# Minibinder mutations against NusB

The target was the transcription antitermination protein NusB from an unclassified Mycoplasma.

Target sequence: MEVEIFNNKNKKTRRELRIEVISVLYKYELLGEKINLEEVKEEFNLNNEQLKTLKRIENSYVFSKNIFNRLLNENWSWNRIDPLIRAILINAASEFKLIQPKIVFNEAIEITKMYYPLEEGEQNRDKKNLVNGILENFYKAILLIENKAKNEQN

Starting binder: MVDSRLEILLKAYRNLKRRYRAFLKRLNPGNKKYVKPFGILYKNHVKALKKVFKKEEKKKKKKKKKKKKK

The predicted pose of the binder on its target:
């Protein structure tokens, strides 16, 4: 009845645009390299809003990574996290100041579930729970840091 | 054993293929919308592999030039 099409000509959804950004981040996480925006502009067909998002991520990457590292327990470090999970987390971290937290969490969780579907009989099914737990603590840390900065300014 | 950048990327690529194949085995009307997102991830993984392969080709050419000079 309907034909399945990989490349639809219709306008991309917000979810699809977010996935494209995450997929660019995935490349750089795989390479172990900092984002190169000149390379991104030539290599990927991204809109201006997506490029602004990547610039924001570039500027905040070390800050966000340091927070994530402090939030991980002794058994987990940032570099041991799957590159795709790192890309999802870094993108979500960049969104908290611009997008309602409920939406940031929902998008990160749904994208994680999409790339890490639970298989029947699989013992380790908690990639979405891992992402949710890390992001929840990241958000709390950001709120705490912002509150301390306001108090010290006053 | 030392994990080179290329070995890391190839291992990750094999894991990605395994997850994608598992996803395709369970394809249904509710999840078919995720076929395109996996394709994008594959393309960007290949771009990372191509960059690493290009670096290795340059490295081999430099070694070959140095051996000819000696």
């Amino acid at each position: 009845m309907e034909v399945e099409i990989f490349n639809n000509k219709n306008k991309k959804t917000r979810r699809e645009l977010r996935i494209e950004v995450i997929s660019v981040l995935y490349k750089y996480e795989l390479l172990g390299e900092k984002i190169n925006l000149e390379e991104v502009k030539e290599e990927f067909n991204l809109n201006n809003e997506q490029l602004k998002t990547l610039k924001r991520i570039e500027n905040s990457y070390v800050f966000s990574k340091n927070i994530f590292n402090r939030l991980l327990n002794e058994n987990w470090s940032w570099n041991r996290i799957d590159p795709l999970i790192r890309a999802i987390l870094i993108n979500a971290a960049s969104e908290f100041k611009l997008i309602q937290p409920k939406i940031v969490f929902n998008e990160a969780i749904e994208i994680t579930k999409m790339y890490y579907p639970l298989e029947e009989g699989e013992q380790n099914r908690d990639k979405k729970n891992l992402v949710n737990g890390i992001l929840e603590n990241f958000y709390k840390a950001i709120l705490l840091i912002e509150n301390k900065a306001k108090n010290e300014q006053n | 054993m030392v994990d080179s950048r290329l070995e890391i990327l190839l291992k990750a690529y094999r894991n990605l293929k395994r997850r994608y194949r598992a996803f395709l085995k369970r394809l249904n009307p509710g999840n078919k919308k995720y076929v395109k997102p996996f394709g994008i991830l594959y393309k960007n993984h290949v771009k990372a592999l191509k960059k690493v392969f290009k670096k290795e080709e340059k490295k081999k050419k430099k070694k070959k030039k140095k051996k000819k000079k000696k």

All structures and outcomes below were computed, and none was confirmed by experiment.

## L9→E/A22→K

The L9→E/A22→K variant was dropped, as it was predicted to bind far worse than the starting design, the initial reference. Binder L9 had rested against target L30, and binder A22 against target E119. The variant could not be placed reliably. A carboxylate beside a leucine was plausibly a poor match, though either mutation could have been responsible.

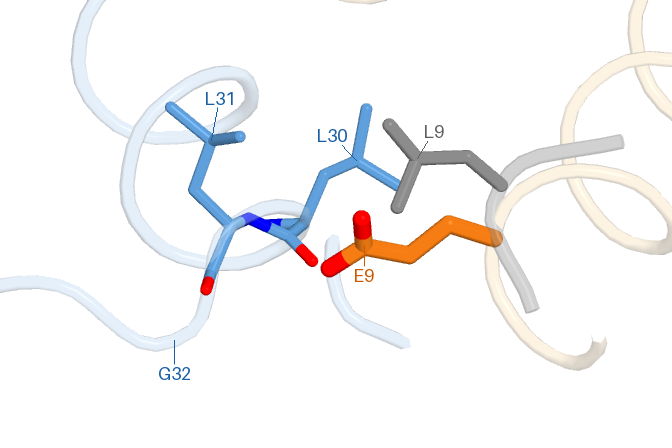
L9→E overlaid on the reference pose, with the old side chain gray, the new one orange and target L30, L31 and G32 blue. Dashes in these pictures mark polar contacts in a single prediction; some don't hold up in repeat predictions, and the text doesn't count them.

## R26→Y/L41→R

In silico, R26→Y/L41→R lowered affinity sharply. Binder R26 had only grazed target E119, whereas L41, on the binder's second helix, had nestled among target S23, Y26, L84 and Y115. No dependable pose emerged, perhaps because this largely nonpolar pocket could not compensate for burying a charge.

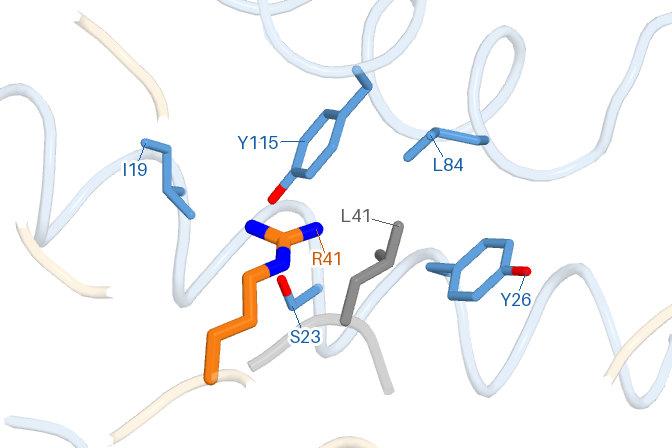
L41→R overlaid on the reference pose, among target I19, S23, Y26, L84 and Y115.

## L41→I/K47→L

Computed binding for L41→I/K47→L was essentially unaltered, so the reference stayed. Isoleucine kept leucine's pocket contacts. Binder L47 still lay against target K27 and F44 but lacked the lysine's packing and backbone hydrogen bond with target E43, while binder N44 gained a hydrogen bond to target S23. Both mutations seemed tolerable, although their effects may have cancelled.

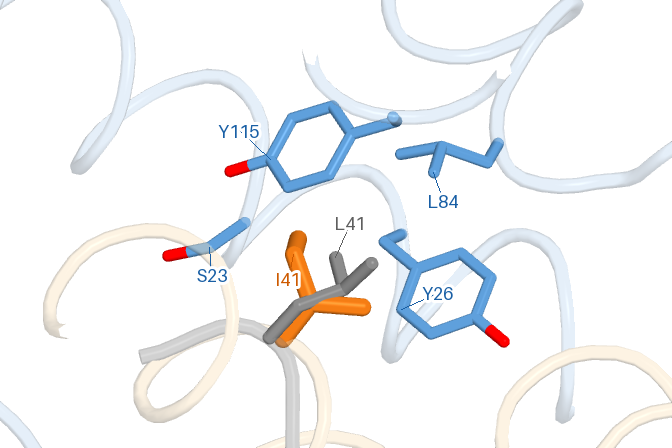
L41→I among target S23, Y26, L84 and Y115.

## P37→L/L41→I

The P37→L/L41→I variant was discarded, with much weaker predicted binding. Binder P37 had fitted against target I19, M114 and Y115. Leucine kept the backbone hydrogen bond to Y115 but leaned on target E16 and I19. The binder shifted, and its K51 and K55 lost salt bridges to target E39 and E33, respectively. Since I41 again held the pocket contacts, replacing the compact, rigid proline was the likelier cause.

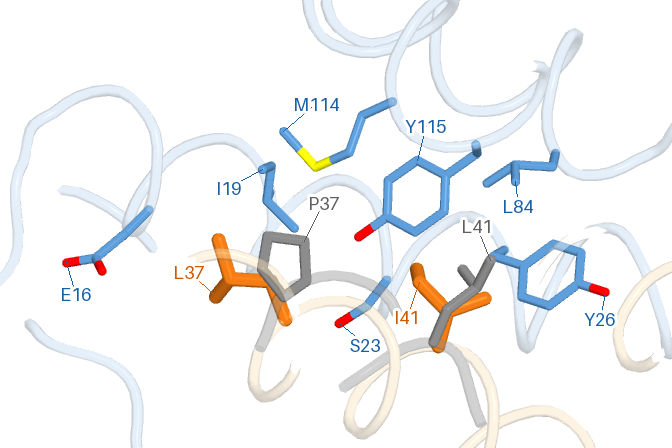
P37→L/L41→I with target E16, I19, S23, Y26, L84, M114 and Y115.

## Y34→R/K36→R

In silico, Y34→R/K36→R left affinity about the same and was not kept. Binder Y34 had touched target M114, while arginine found no stable partner. Binder position 36 went from brushing target E16 to brushing target K12. Neither original side chain appeared essential in this pose.

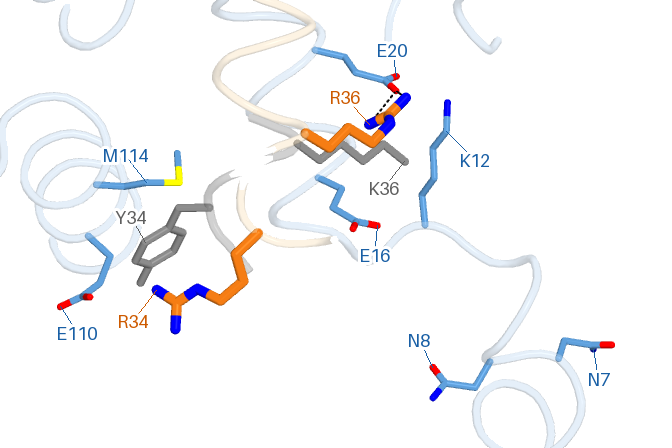
Y34→R/K36→R with nearby target residues including K12, E16 and M114.

## L9→K/R19→K

Computed binding for L9→K/R19→K was far weaker, and the binder's placement became uncertain. In the reference, binder L9 met target L30, and binder R19 lay against target Y116 while hydrogen-bonding to the backbone of target Y115. A charge at position 9 may again have spoiled a nonpolar contact, or lysine may have been a poor substitute for arginine's broad, flat tip.

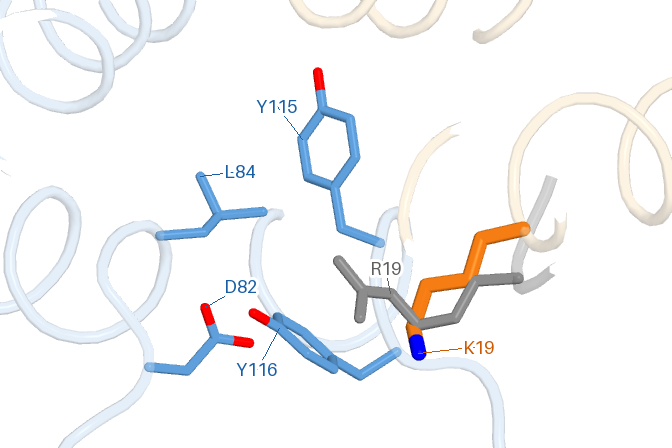
R19→K near target D82, L84, Y115 and Y116.

## L41→W/V52→W

The L41→W/V52→W variant was predicted to bind far worse and was dropped. It gave no trustworthy pose. Binder V52 had only skimmed target L31, but binder L41 had occupied the pocket by target Y26 and L84, where an indole was plausibly too bulky. The second tryptophan could also have interfered.

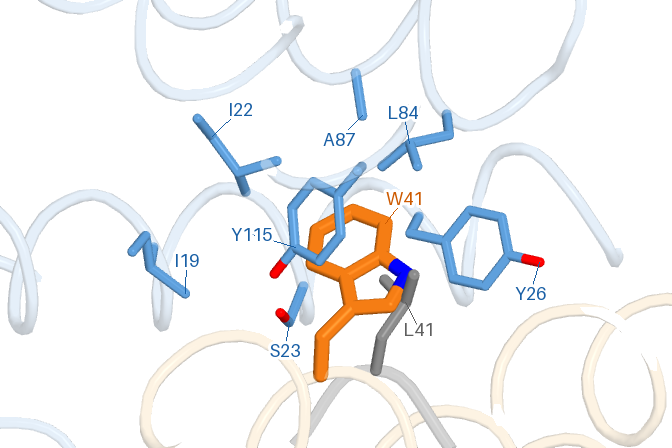
L41→W overlaid on the reference pose, with target residues including S23, Y26, L84 and Y115.

## R19→K/L41→K

In silico, R19→K/L41→K greatly reduced affinity and left the binding geometry unresolved. Lysine replaced both the arginine beside target Y116 and the leucine in the pocket. Stripping water from a charged group at binder position 41 would be costly, as suspected for arginine there, but R19→K may have contributed too.

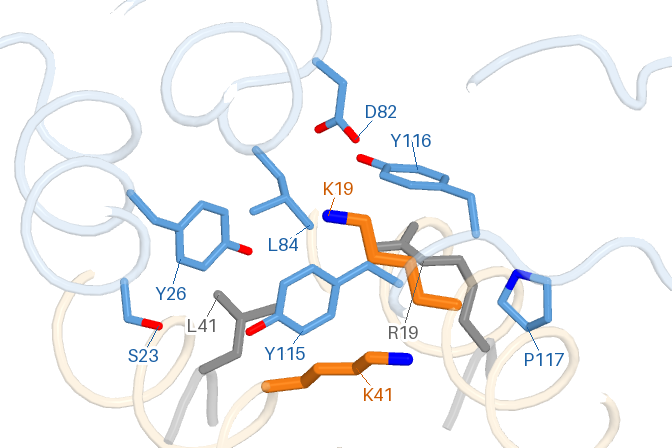
R19→K/L41→K overlaid on the reference pose, with target residues including Y26, L84, Y115 and Y116.

## V35→Y/L41→F

The V35→Y/L41→F variant was rejected, with far poorer modelled binding and no reliable placement. Binder V35 had made no lasting contact with the target, so suspicion fell mainly on position 41. Phenylalanine preserved the hydrophobic character there, but its rigid ring may not have fitted between target Y26, L84 and Y115.

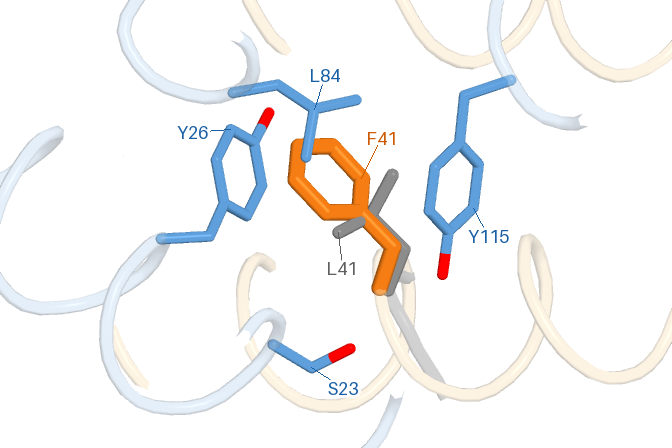
L41→F overlaid on the reference pose, among target S23, Y26, L84 and Y115.

## A12→Q/K47→L

Computed binding for A12→Q/K47→L was tighter, and this variant became the reference. On the binder's first helix, A12 had scarcely reached target L30, whereas the longer glutamine settled against it. Binder L47 again kept target K27 and F44 and gave up E43, and binder R5 stopped packing against target L31. Because K47→L had brought no gain alongside L41→I, glutamine's reach was the likelier benefit, though it was never tested alone.

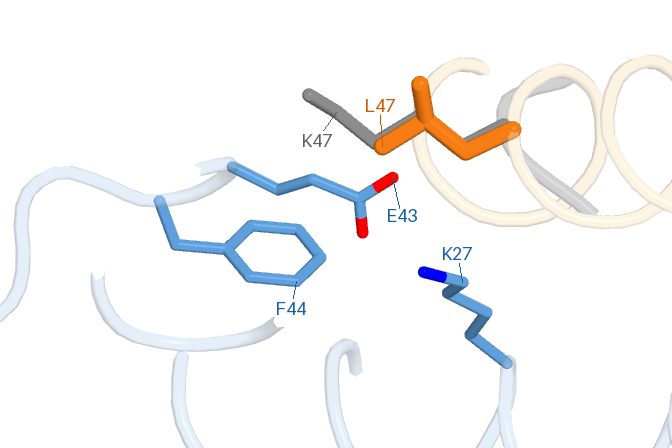
K47→L beside target K27, E43 and F44.

## R5→Q/A48→S

In silico, R5→Q/A48→S lowered affinity steeply against the new reference, and no convincing pose remained. Binder R5 had hydrogen-bonded to the backbone of target L30, and binder A48 had sat against target L30 and L31. The shorter glutamine may have missed that backbone, while serine's hydroxyl probably suited the leucine patch less well than a plain methyl group.

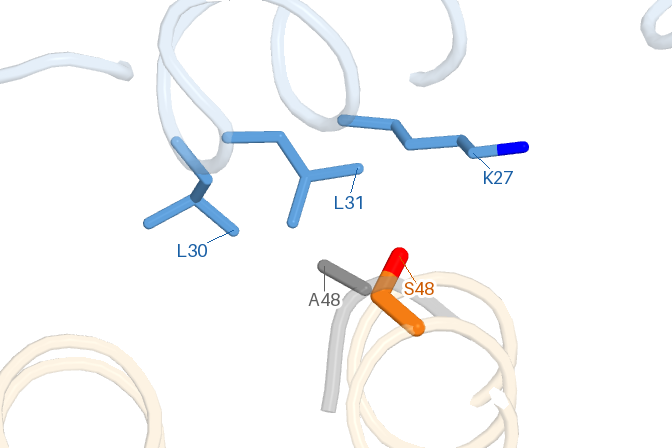
A48→S beside target K27, L30 and L31.

## P37→F/L41→S

Computed binding for P37→F/L41→S was much weaker. Within the pocket, binder S41 reached only target Y26. Binder F37 kept target I19 and Y115, lost M114 and took over S23 and L84. Contacts formed elsewhere, including binder F23 with target M114, but binder N44 and L47 both left target F44. The ring apparently could not make up for a small polar residue at position 41, and may have been disruptive itself.

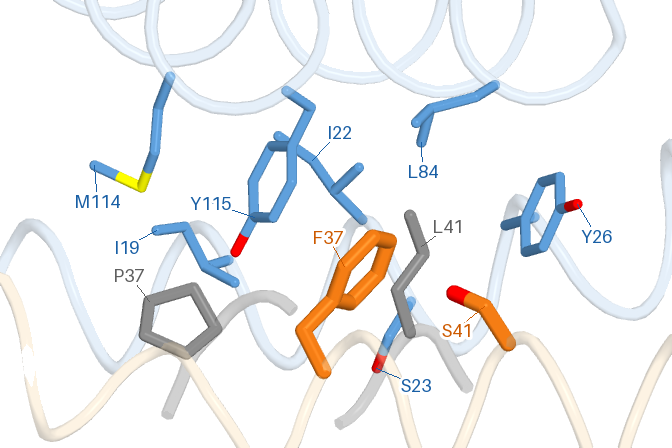
P37→F/L41→S with target residues including I19, S23, Y26, L84 and Y115.

## R19→K/F38→V

The R19→K/F38→V variant was dropped for far worse predicted binding. Binder R19 and F38 had covered the adjacent target tyrosines Y116 and Y115, respectively, and the variant could not be positioned with confidence. Valine, shorter and less favorable in a helix, may have left Y115 uncovered. However, every variant containing R19→K fared badly, so the cause remained ambiguous.

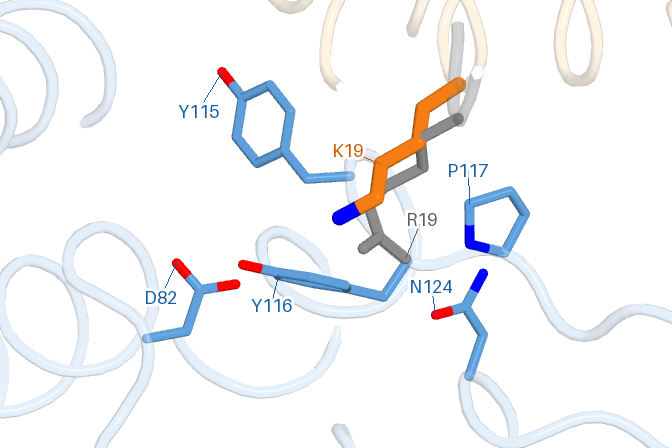
R19→K near target D82, Y115, Y116, P117 and N124.

## R26→Y/Y34→D

In silico, R26→Y/Y34→D did not appreciably alter affinity, and the reference stood. Binder position 26 traded target E119 for P117, a reasonable partner for an aromatic ring. Binder D34 lost target M114 and sat near the like-charged target E16, while binder R5 lost its hydrogen bond to the target L30 backbone. The contacts did not clearly explain why these changes cost so little.

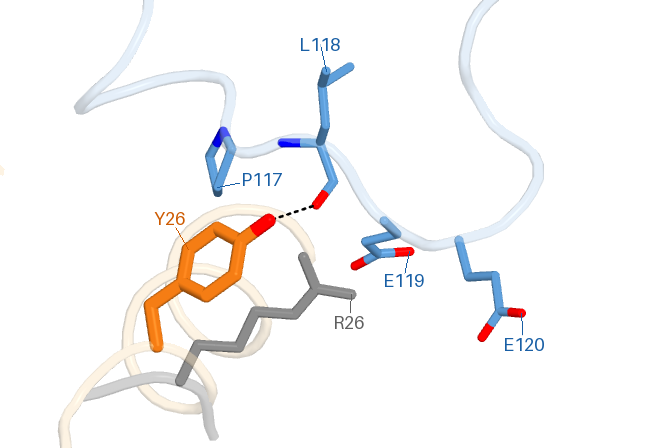
R26→Y beside target P117, L118, E119 and E120.

## R19→N/L41→M

Computed binding for R19→N/L41→M was tighter, and both mutations joined A12→Q/K47→L in the reference. Binder N19 still met target Y116, so arginine was not indispensable there. Binder M41 kept the pocket contacts, its unbranched, flexible chain perhaps accommodating the accompanying shift in pose. Binder D3 gained a salt bridge to target R80, and binder Q12 hydrogen-bonded to the backbones of target N79 and I81, while binder P37 let go of target M114 and Y115. The new polar contacts may have supplied the gain, which could not be assigned to either mutation alone.

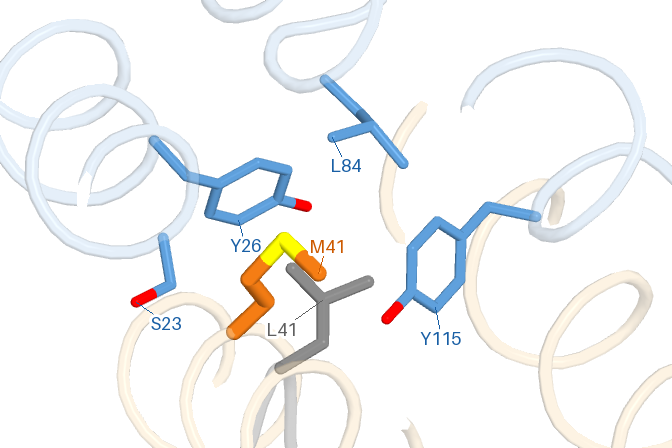
L41→M among target S23, Y26, L84 and Y115.

## R5→K/P37→Y

The R5→K/P37→Y variant was expected to bind far worse and was discarded. Binder K5 lost arginine's hydrogen bonds to the backbones of target L30 and L31. Binder Y37 kept target I19, added target E16 and E20, and hydrogen-bonded to E16. Binder N19 and N44 also gained hydrogen bonds, but the links from binder D3 and Q12 to target N79, R80 and I81 disappeared. The losses apparently outweighed the additions.

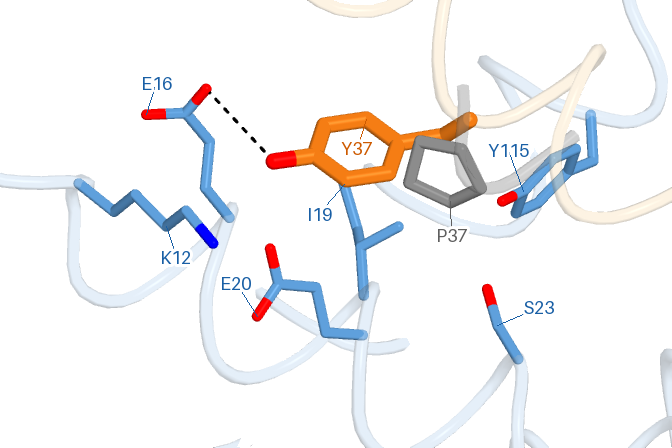
P37→Y with target residues including E16, I19 and E20.

## What NusB wanted from a binder

The best design carried A12→Q/R19→N/L41→M/K47→L. It had a confidently modelled interface and was predicted to bind far better than the start.

Final binder: MVDSRLEILLKQYRNLKRNYRAFLKRLNPGNKKYVKPFGIMYKNHVLALKKVFKKEEKKKKKKKKKKKKK

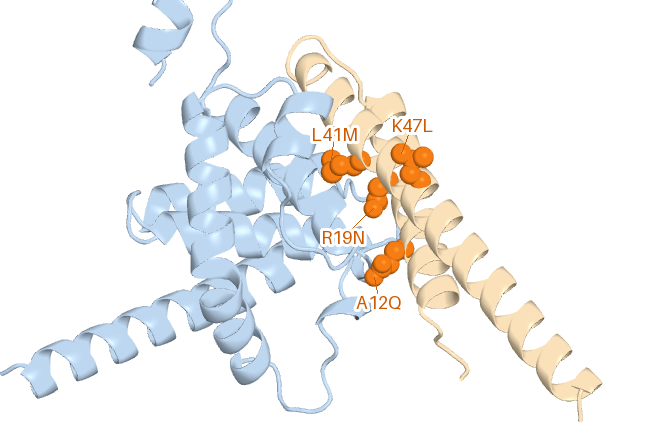
The final complex, with the target pale blue, the binder pale orange and side chains that differ from the start as orange spheres.

The predictions favored a medium-sized, nonaromatic hydrophobic residue at binder position 41, facing target S23, Y26, L84 and Y115. Leucine, isoleucine and methionine all fitted, with methionine in the best design. Around it, that design kept a compact P37 against target I19, an aromatic F38 against target Y115, a small A48 against target L30, and H45 hydrogen-bonded to target Y26.

On the binder's first helix and the loop before it, the favored design used polar side chains: R5 and Q12 bonded to target backbone, D3 paired with target R80, and N19 lay against target Y116. Binder positions 26, 34, 36 and 47 appeared more permissive, at least before the pose shifted.

The predictions argued against charged, aromatic or small polar residues at binder position 41, larger replacements for P37, charges at position 9 and lysine at 19. They also cautioned against replacing R5, shrinking F38 or making A48 polar. Since every mutation was tested with a partner, these preferences remained inferences, best supported where several variants agreed.